A binder for 6-carboxy-5,6,7,8-tetrahydropterin synthase from Eubacteriales faces a mixed chemical problem. The site combines a strand edge, whose backbone offers hydrogen bonds, with helices and loops where greasy side chains lie among charged ones. Covering the greasy patches is favorable, but stripping water from a charge is costly unless a partner takes its place.

The target sequence is: MIDYYKCQYHFNASHSFDGNKEQAHSHTFTMILYIRNYSGRDMDFKRLDRMIEIFLGRYEGMYLNELPCFAGNASIEAIGDYFYEQLKIKLSELNAELMQLDIGDTPLGVYQVCDRILLPTVNEKRSRENLEAILFYKKQMPDQKK

The starting binder, a 78-residue miniprotein, is: ELEFEVDVEEEEDEDGRRITIIVRVLNKLDDEDDEEFLILLLLQATNVEDGVMVFIRRDDDDDDDGKVRFRVILYYKN

Nothing here is measured: every structure and outcome is a computed prediction. Each mutant is made from, and compared with, the current lead, meaning the best design so far. Residues belong to the binder unless marked as the target's.

We begin by changing leucine 40 to methionine, glutamine 44 to glutamate, aspartate 50 to proline and methionine 53 to tyrosine. Together these are predicted to enhance affinity. On the helix, Met40 reaches beyond target Met99 to target Tyr34 and Gln100, while Glu44 trades hydrogen bonds for a salt bridge to target Arg128. In the following loop, Pro50 rests against target Gln8 and His10, where aspartate made hydrogen bonds. On the third strand, Tyr53 keeps the packing against target Cys7 and Phe45 and adds a hydrogen bond to target Asp49. The credit cannot be divided, and all four mutations carry forward.

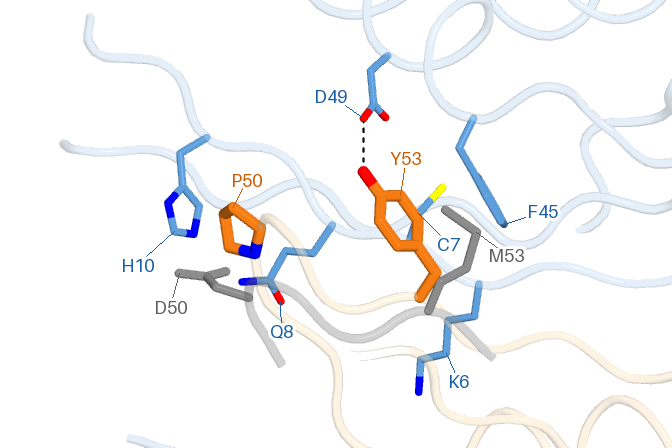
Methionine 53 to tyrosine and aspartate 50 to proline, with old side chains gray, new ones orange, and target residues including Gln8, His10, Phe45 and Asp49 blue. Only one of the repeated predictions is pictured each time, with dashes for its possible hydrogen bonds; the description keeps to bonds found in a majority of the models.

Once we change glutamate 36 to leucine, leucine 41 to glutamate, glutamate 49 to glutamine and valine 54 to isoleucine, the binder is expected to grip more loosely than the current lead. On the helix, Leu36 forfeits a salt bridge to target Arg116. Glu41 gains one to target Arg128, but leaves target Leu131 and sits near the like charge of target Glu132. These costs probably outweigh the new packing of Ile54 against target Lys6, and the set is dropped.

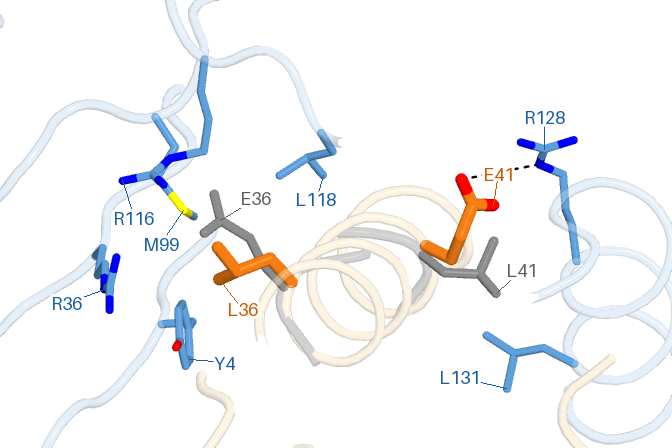
Glutamate 36 to leucine and leucine 41 to glutamate, with target Arg116, Arg128 and Leu131.

Changing isoleucine 56 to valine weakens predicted binding. This third-strand residue still pairs its backbone with target Tyr4, but the shorter side chain no longer packs against that residue. Reduced nonpolar contact is a plausible cause, and isoleucine stays.

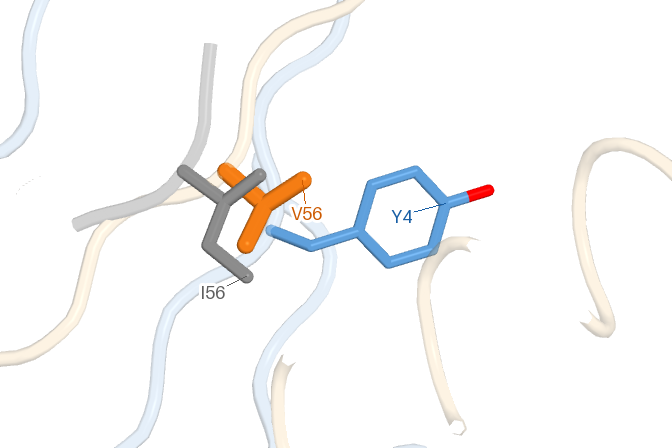
Isoleucine 56 to valine, beside target Tyr4.

What phenylalanine 55 to lysine does to modelled binding is improve it. The ring only grazes target Tyr4 and Phe45, whereas lysine lies along target Asp3 and Tyr5 and forms salt bridges with target Asp3 and Asp42. This part of the third strand faces an acidic patch, which appears to reward a positive charge. Lys55 joins the current lead.

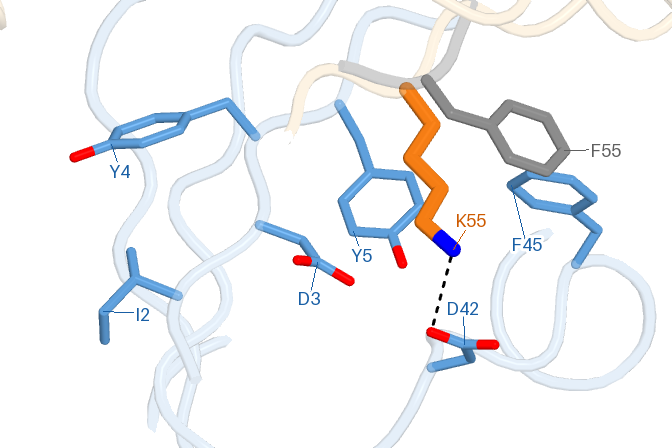
Phenylalanine 55 to lysine, with target Asp3, Tyr5 and Asp42.

With valine 6 to alanine and isoleucine 22 to threonine, predicted binding improves. On the first strand, Ala6 largely withdraws from target Ile134 and Lys138, and Ile21 picks up contact with that lysine. Position 22, on the second strand, has no lasting contact before or after. The contacts do not explain the gain, but both mutations are kept.

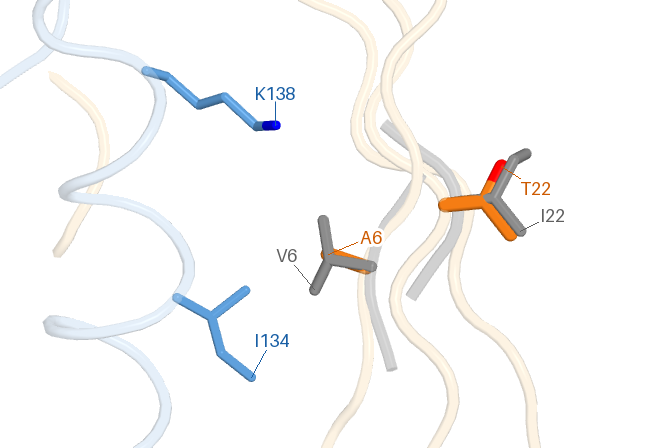
Valine 6 to alanine and isoleucine 22 to threonine, with target Ile134 and Lys138.

One would expect the mutant with glutamate 1 to glycine and lysine 55 to arginine to bind about as tightly as the current lead. Arg55 preserves the salt bridges to target Asp3 and Asp42, although Arg57 loses its own to target Asp3. Gly1 gives up a bridge to target Arg126. Neither mutation is adopted.

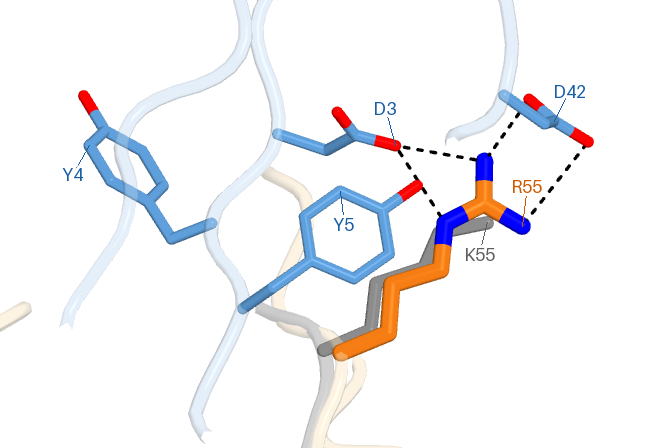
Lysine 55 to arginine, with target Asp3, Tyr5 and Asp42.

Valine 48 to phenylalanine with glutamate 49 to lysine is predicted to reduce affinity greatly. In the loop after the helix, Val48 nestles among target Lys6, Gln8 and Ile32. Phenylalanine abandons that niche for target Lys139, which suggests that the ring does not fit. The charge reversal at position 49 may also contribute, and both are discarded.

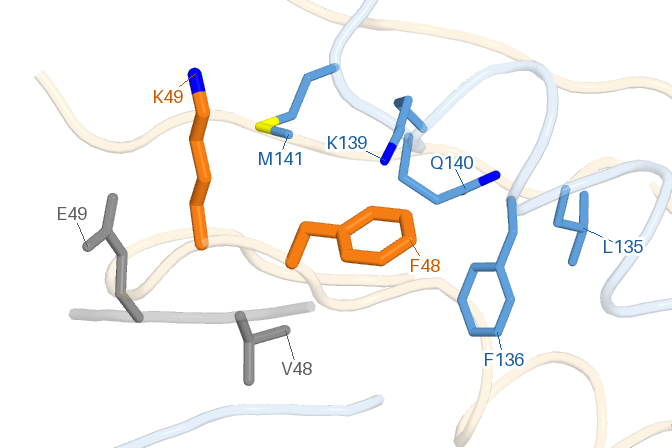
Valine 48 to phenylalanine and glutamate 49 to lysine, with the old binder overlaid on the new pose near target Leu135, Phe136 and Lys139.

Once we change glutamate 1 to aspartate, the binder is expected to hold on about as tightly as before. The shorter acid still forms the salt bridge to target Arg126, so length seems unimportant at this chain end. Glutamate remains.

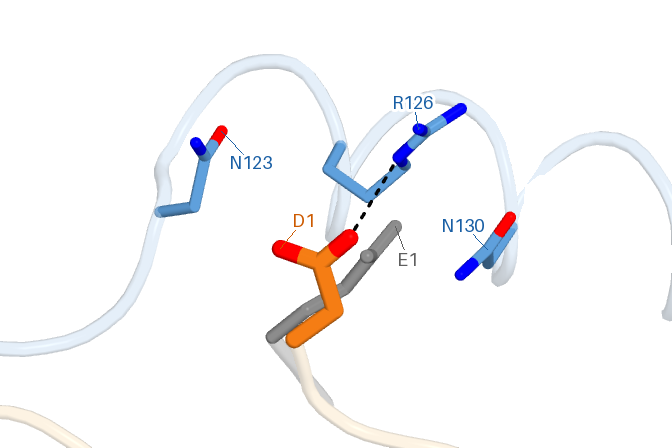
Glutamate 1 to aspartate, near target Asn123, Arg126 and Asn130.

What isoleucine 39 to leucine does to computed binding is weaken it. Both isomers lean from the helix onto target Tyr4, so the contacts offer no clear reason, though branching may affect the fit. Isoleucine is retained.

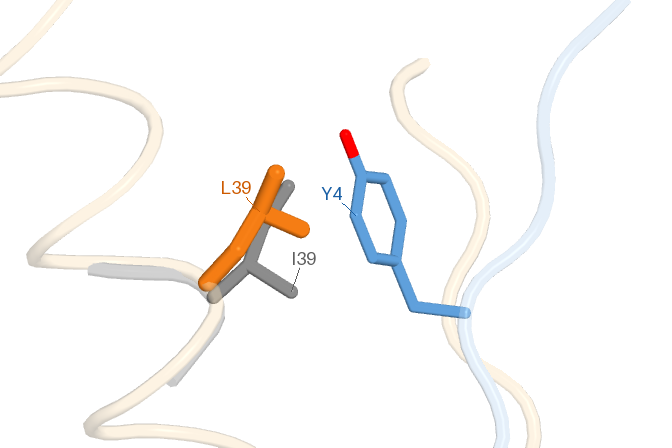
Isoleucine 39 to leucine, beside target Tyr4.

Relative to the current lead, tyrosine 75 to phenylalanine does essentially nothing to predicted binding. Either ring on the fourth strand meets target Phe45, implying that the hydroxyl is dispensable. The current lead keeps its tyrosine.

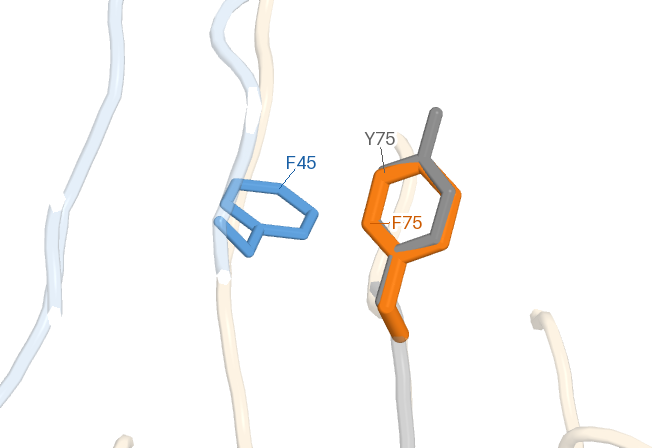
Tyrosine 75 to phenylalanine, beside target Phe45.

With leucine 2 to glutamine and alanine 45 to glutamine, modelled binding holds steady. At the end of the helix, Gln45 adds packing against target Leu131 and Leu135 and hydrogen bonds to the backbone of target Arg128 and Glu132. Meanwhile, Gln2 lets go of target Val122 and Asn130. Gain and loss may cancel, and neither mutation is kept.

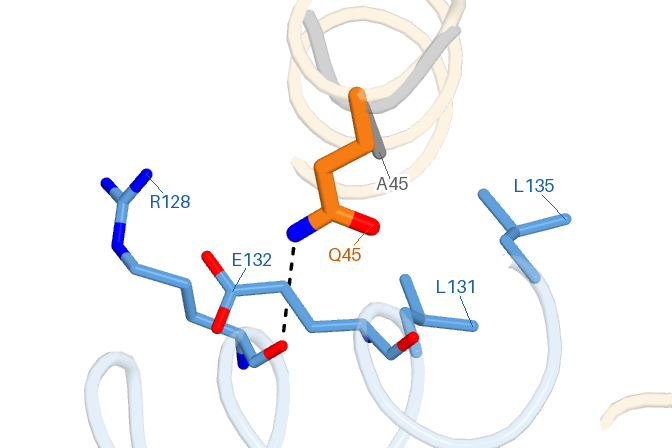
Alanine 45 to glutamine, with target Arg128, Leu131, Glu132 and Leu135.

One would expect the mutant with alanine 45 to valine and isoleucine 56 to arginine to bind far more weakly. In the current lead, Ala45 touches target Glu132 and Ile56 pairs with the backbone of target Tyr4. The mutant cannot be placed reliably on the target, so there are no new contacts to interpret. It is set aside.

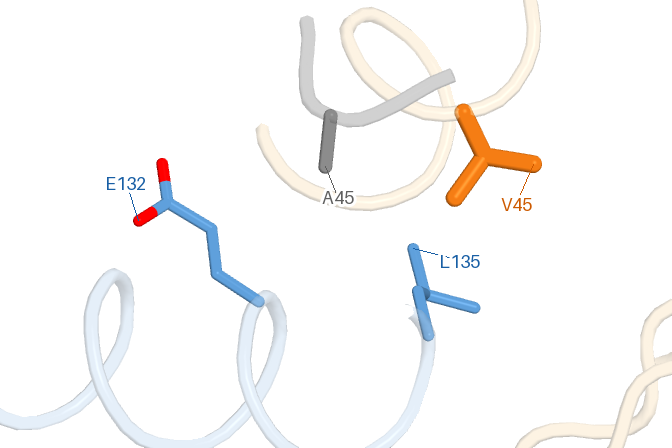
Alanine 45 to valine, overlaid on the earlier design's pose near target Glu132 and Leu135.

Combining glutamate 1 to lysine, isoleucine 19 to valine, asparagine 47 to phenylalanine and tyrosine 75 to asparagine is a strongly affinity-reducing change in the prediction. Lys1 puts a like charge beside target Arg126, and Asn75 loses the ring contact with target Phe45. Either could hurt. Positions 19 and 47 make no consistent target contact, though they could affect the fold. None carries forward.

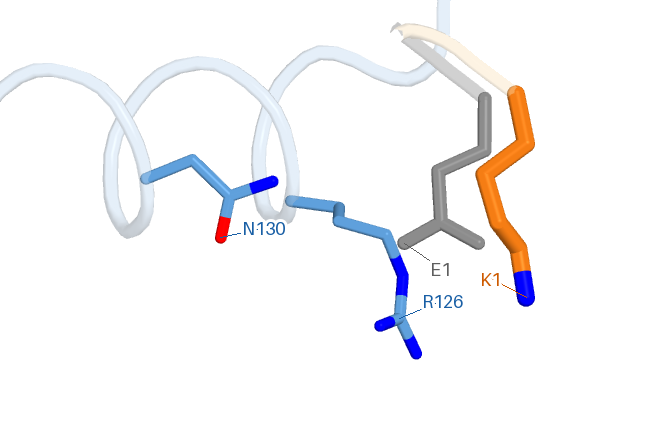
Glutamate 1 to lysine, near target Arg126 and Asn130.

Once we change leucine 2 to valine, valine 23 to isoleucine, asparagine 47 to serine and isoleucine 56 to arginine, the predicted grip is far looser, and the current lead stands. Again no dependable arrangement of the complex emerges. Arg56 is common to both such mutants, which casts suspicion on a long, charged side chain there without isolating it.

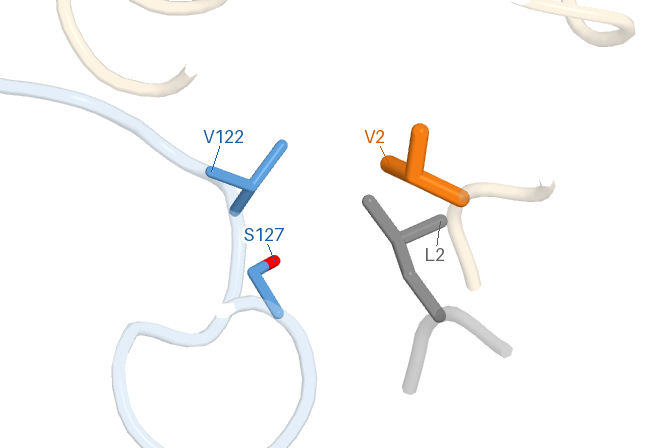
Leucine 2 to valine, with target Val122 and Ser127.

The effect of asparagine 47 to aspartate and tyrosine 53 to phenylalanine is to weaken modelled binding. Phe53 keeps the ring's packing but cannot hydrogen bond to target Asp49, which now pairs with Lys77. Asp47 only brushes target Lys139, so the missing hydroxyl is the likelier cause. Both mutations are dropped.

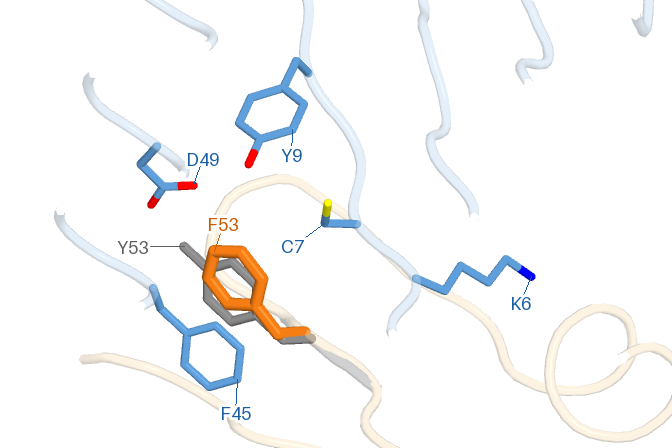
Tyrosine 53 to phenylalanine, with target Cys7, Phe45 and Asp49.

What isoleucine 56 to threonine and tyrosine 75 to valine do to predicted binding is reduce it sharply. Thr56 maintains backbone pairing with target Tyr4 and even packs against it, but Val75 falls short of target Phe45. The lost ring, the added polarity at position 56, or both may be responsible. The current lead is unchanged.

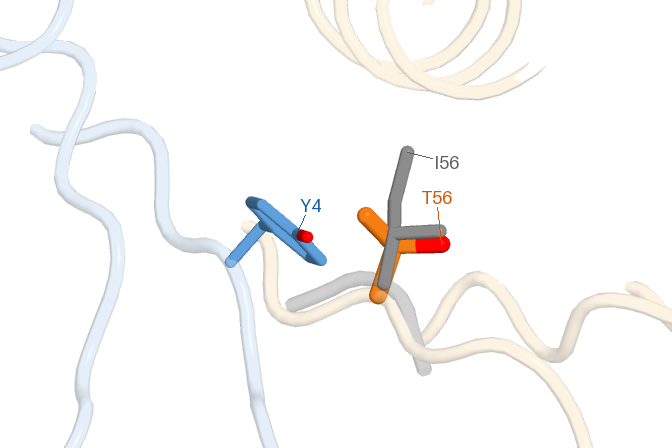
Isoleucine 56 to threonine, beside target Tyr4.

With valine 48 to histidine and tyrosine 76 to serine, computed binding weakens greatly. His48 stays beside target Lys6 and Gln8 but loses target Ile32, again suggesting that a ring suits this niche poorly. Position 76 has no persistent target contact, although removing its ring might unsettle the binder's fold. Neither is kept.

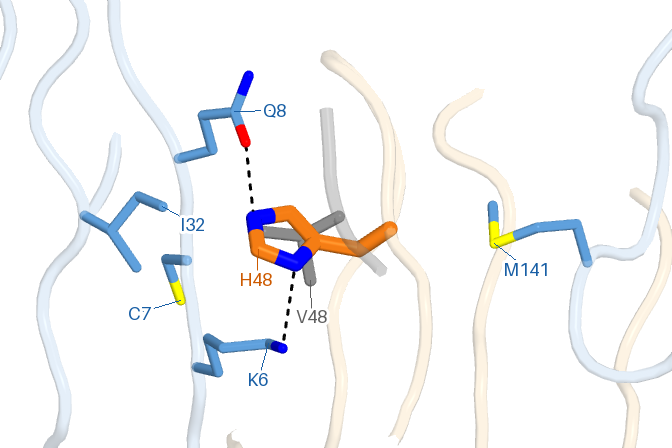
Valine 48 to histidine, with target Lys6, Gln8 and Ile32.

One would expect the mutant with glutamate 1 to glycine and phenylalanine 37 to tyrosine to bind about as tightly as the current lead. On the helix, Tyr37 still covers target Pro120, Val122 and Glu124 and adds a hydrogen bond to that glutamate, while Gly1 loses the bridge to target Arg126. The effects may be small or may offset each other, and the pair is not adopted.

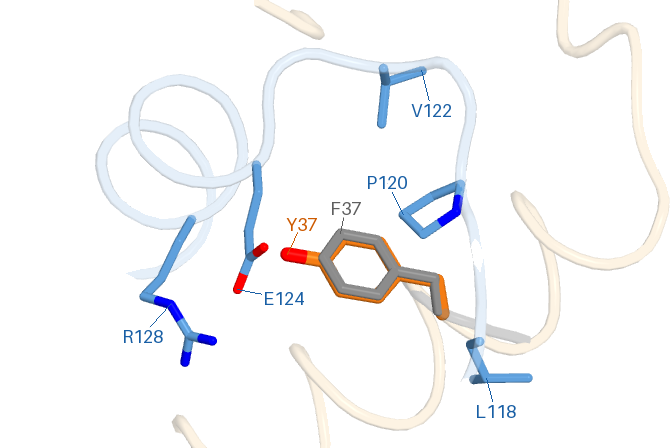
Phenylalanine 37 to tyrosine, with target Pro120, Val122 and Glu124.

The best design overall carries Ala6, Thr22, Met40, Glu44, Pro50, Tyr53 and Lys55. It is predicted to bind far better than the start, with a confidently modelled interface.

Its sequence is: ELEFEADVEEEEDEDGRRITITVRVLNKLDDEDDEEFLIMLLLEATNVEPGVYVKIRRDDDDDDDGKVRFRVILYYKN

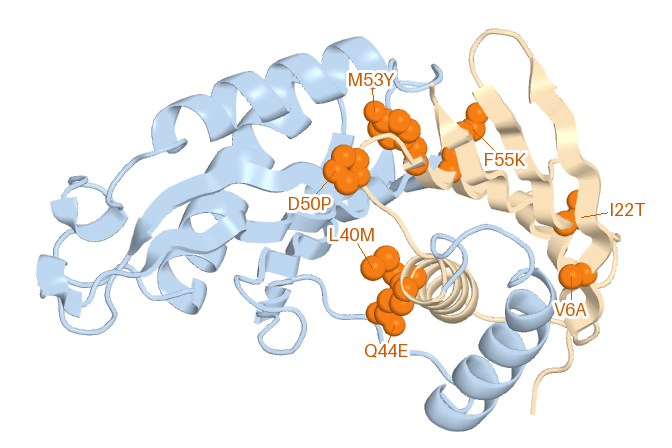
The final complex, with the target pale blue, the binder pale orange and side chains that differ from the start as orange spheres.

The predictions favor a binder whose third strand pairs, through Val54 and Ile56, with the backbone of target Lys6 and Tyr4. Along that strand they prefer isoleucine at 56, a positive charge at 55 facing target Asp3 and Asp42, and probably tyrosine at 53 to hydrogen bond with target Asp49. Nearby, they favor a compact valine at 48 and an aromatic ring at 75 against target Phe45. On the helix they prefer isoleucine at 39 and accept phenylalanine or tyrosine at 37. Acids at 36 and 44, facing target Arg116 and Arg128, and nonpolar side chains at 40 and 41 also look favorable, though only grouped mutations support them.

With the same caution, the predictions argue against rings at 48, arginine or threonine at 56, small side chains at 75, and like charges facing each other, as with lysine at 1 or glutamate at 41.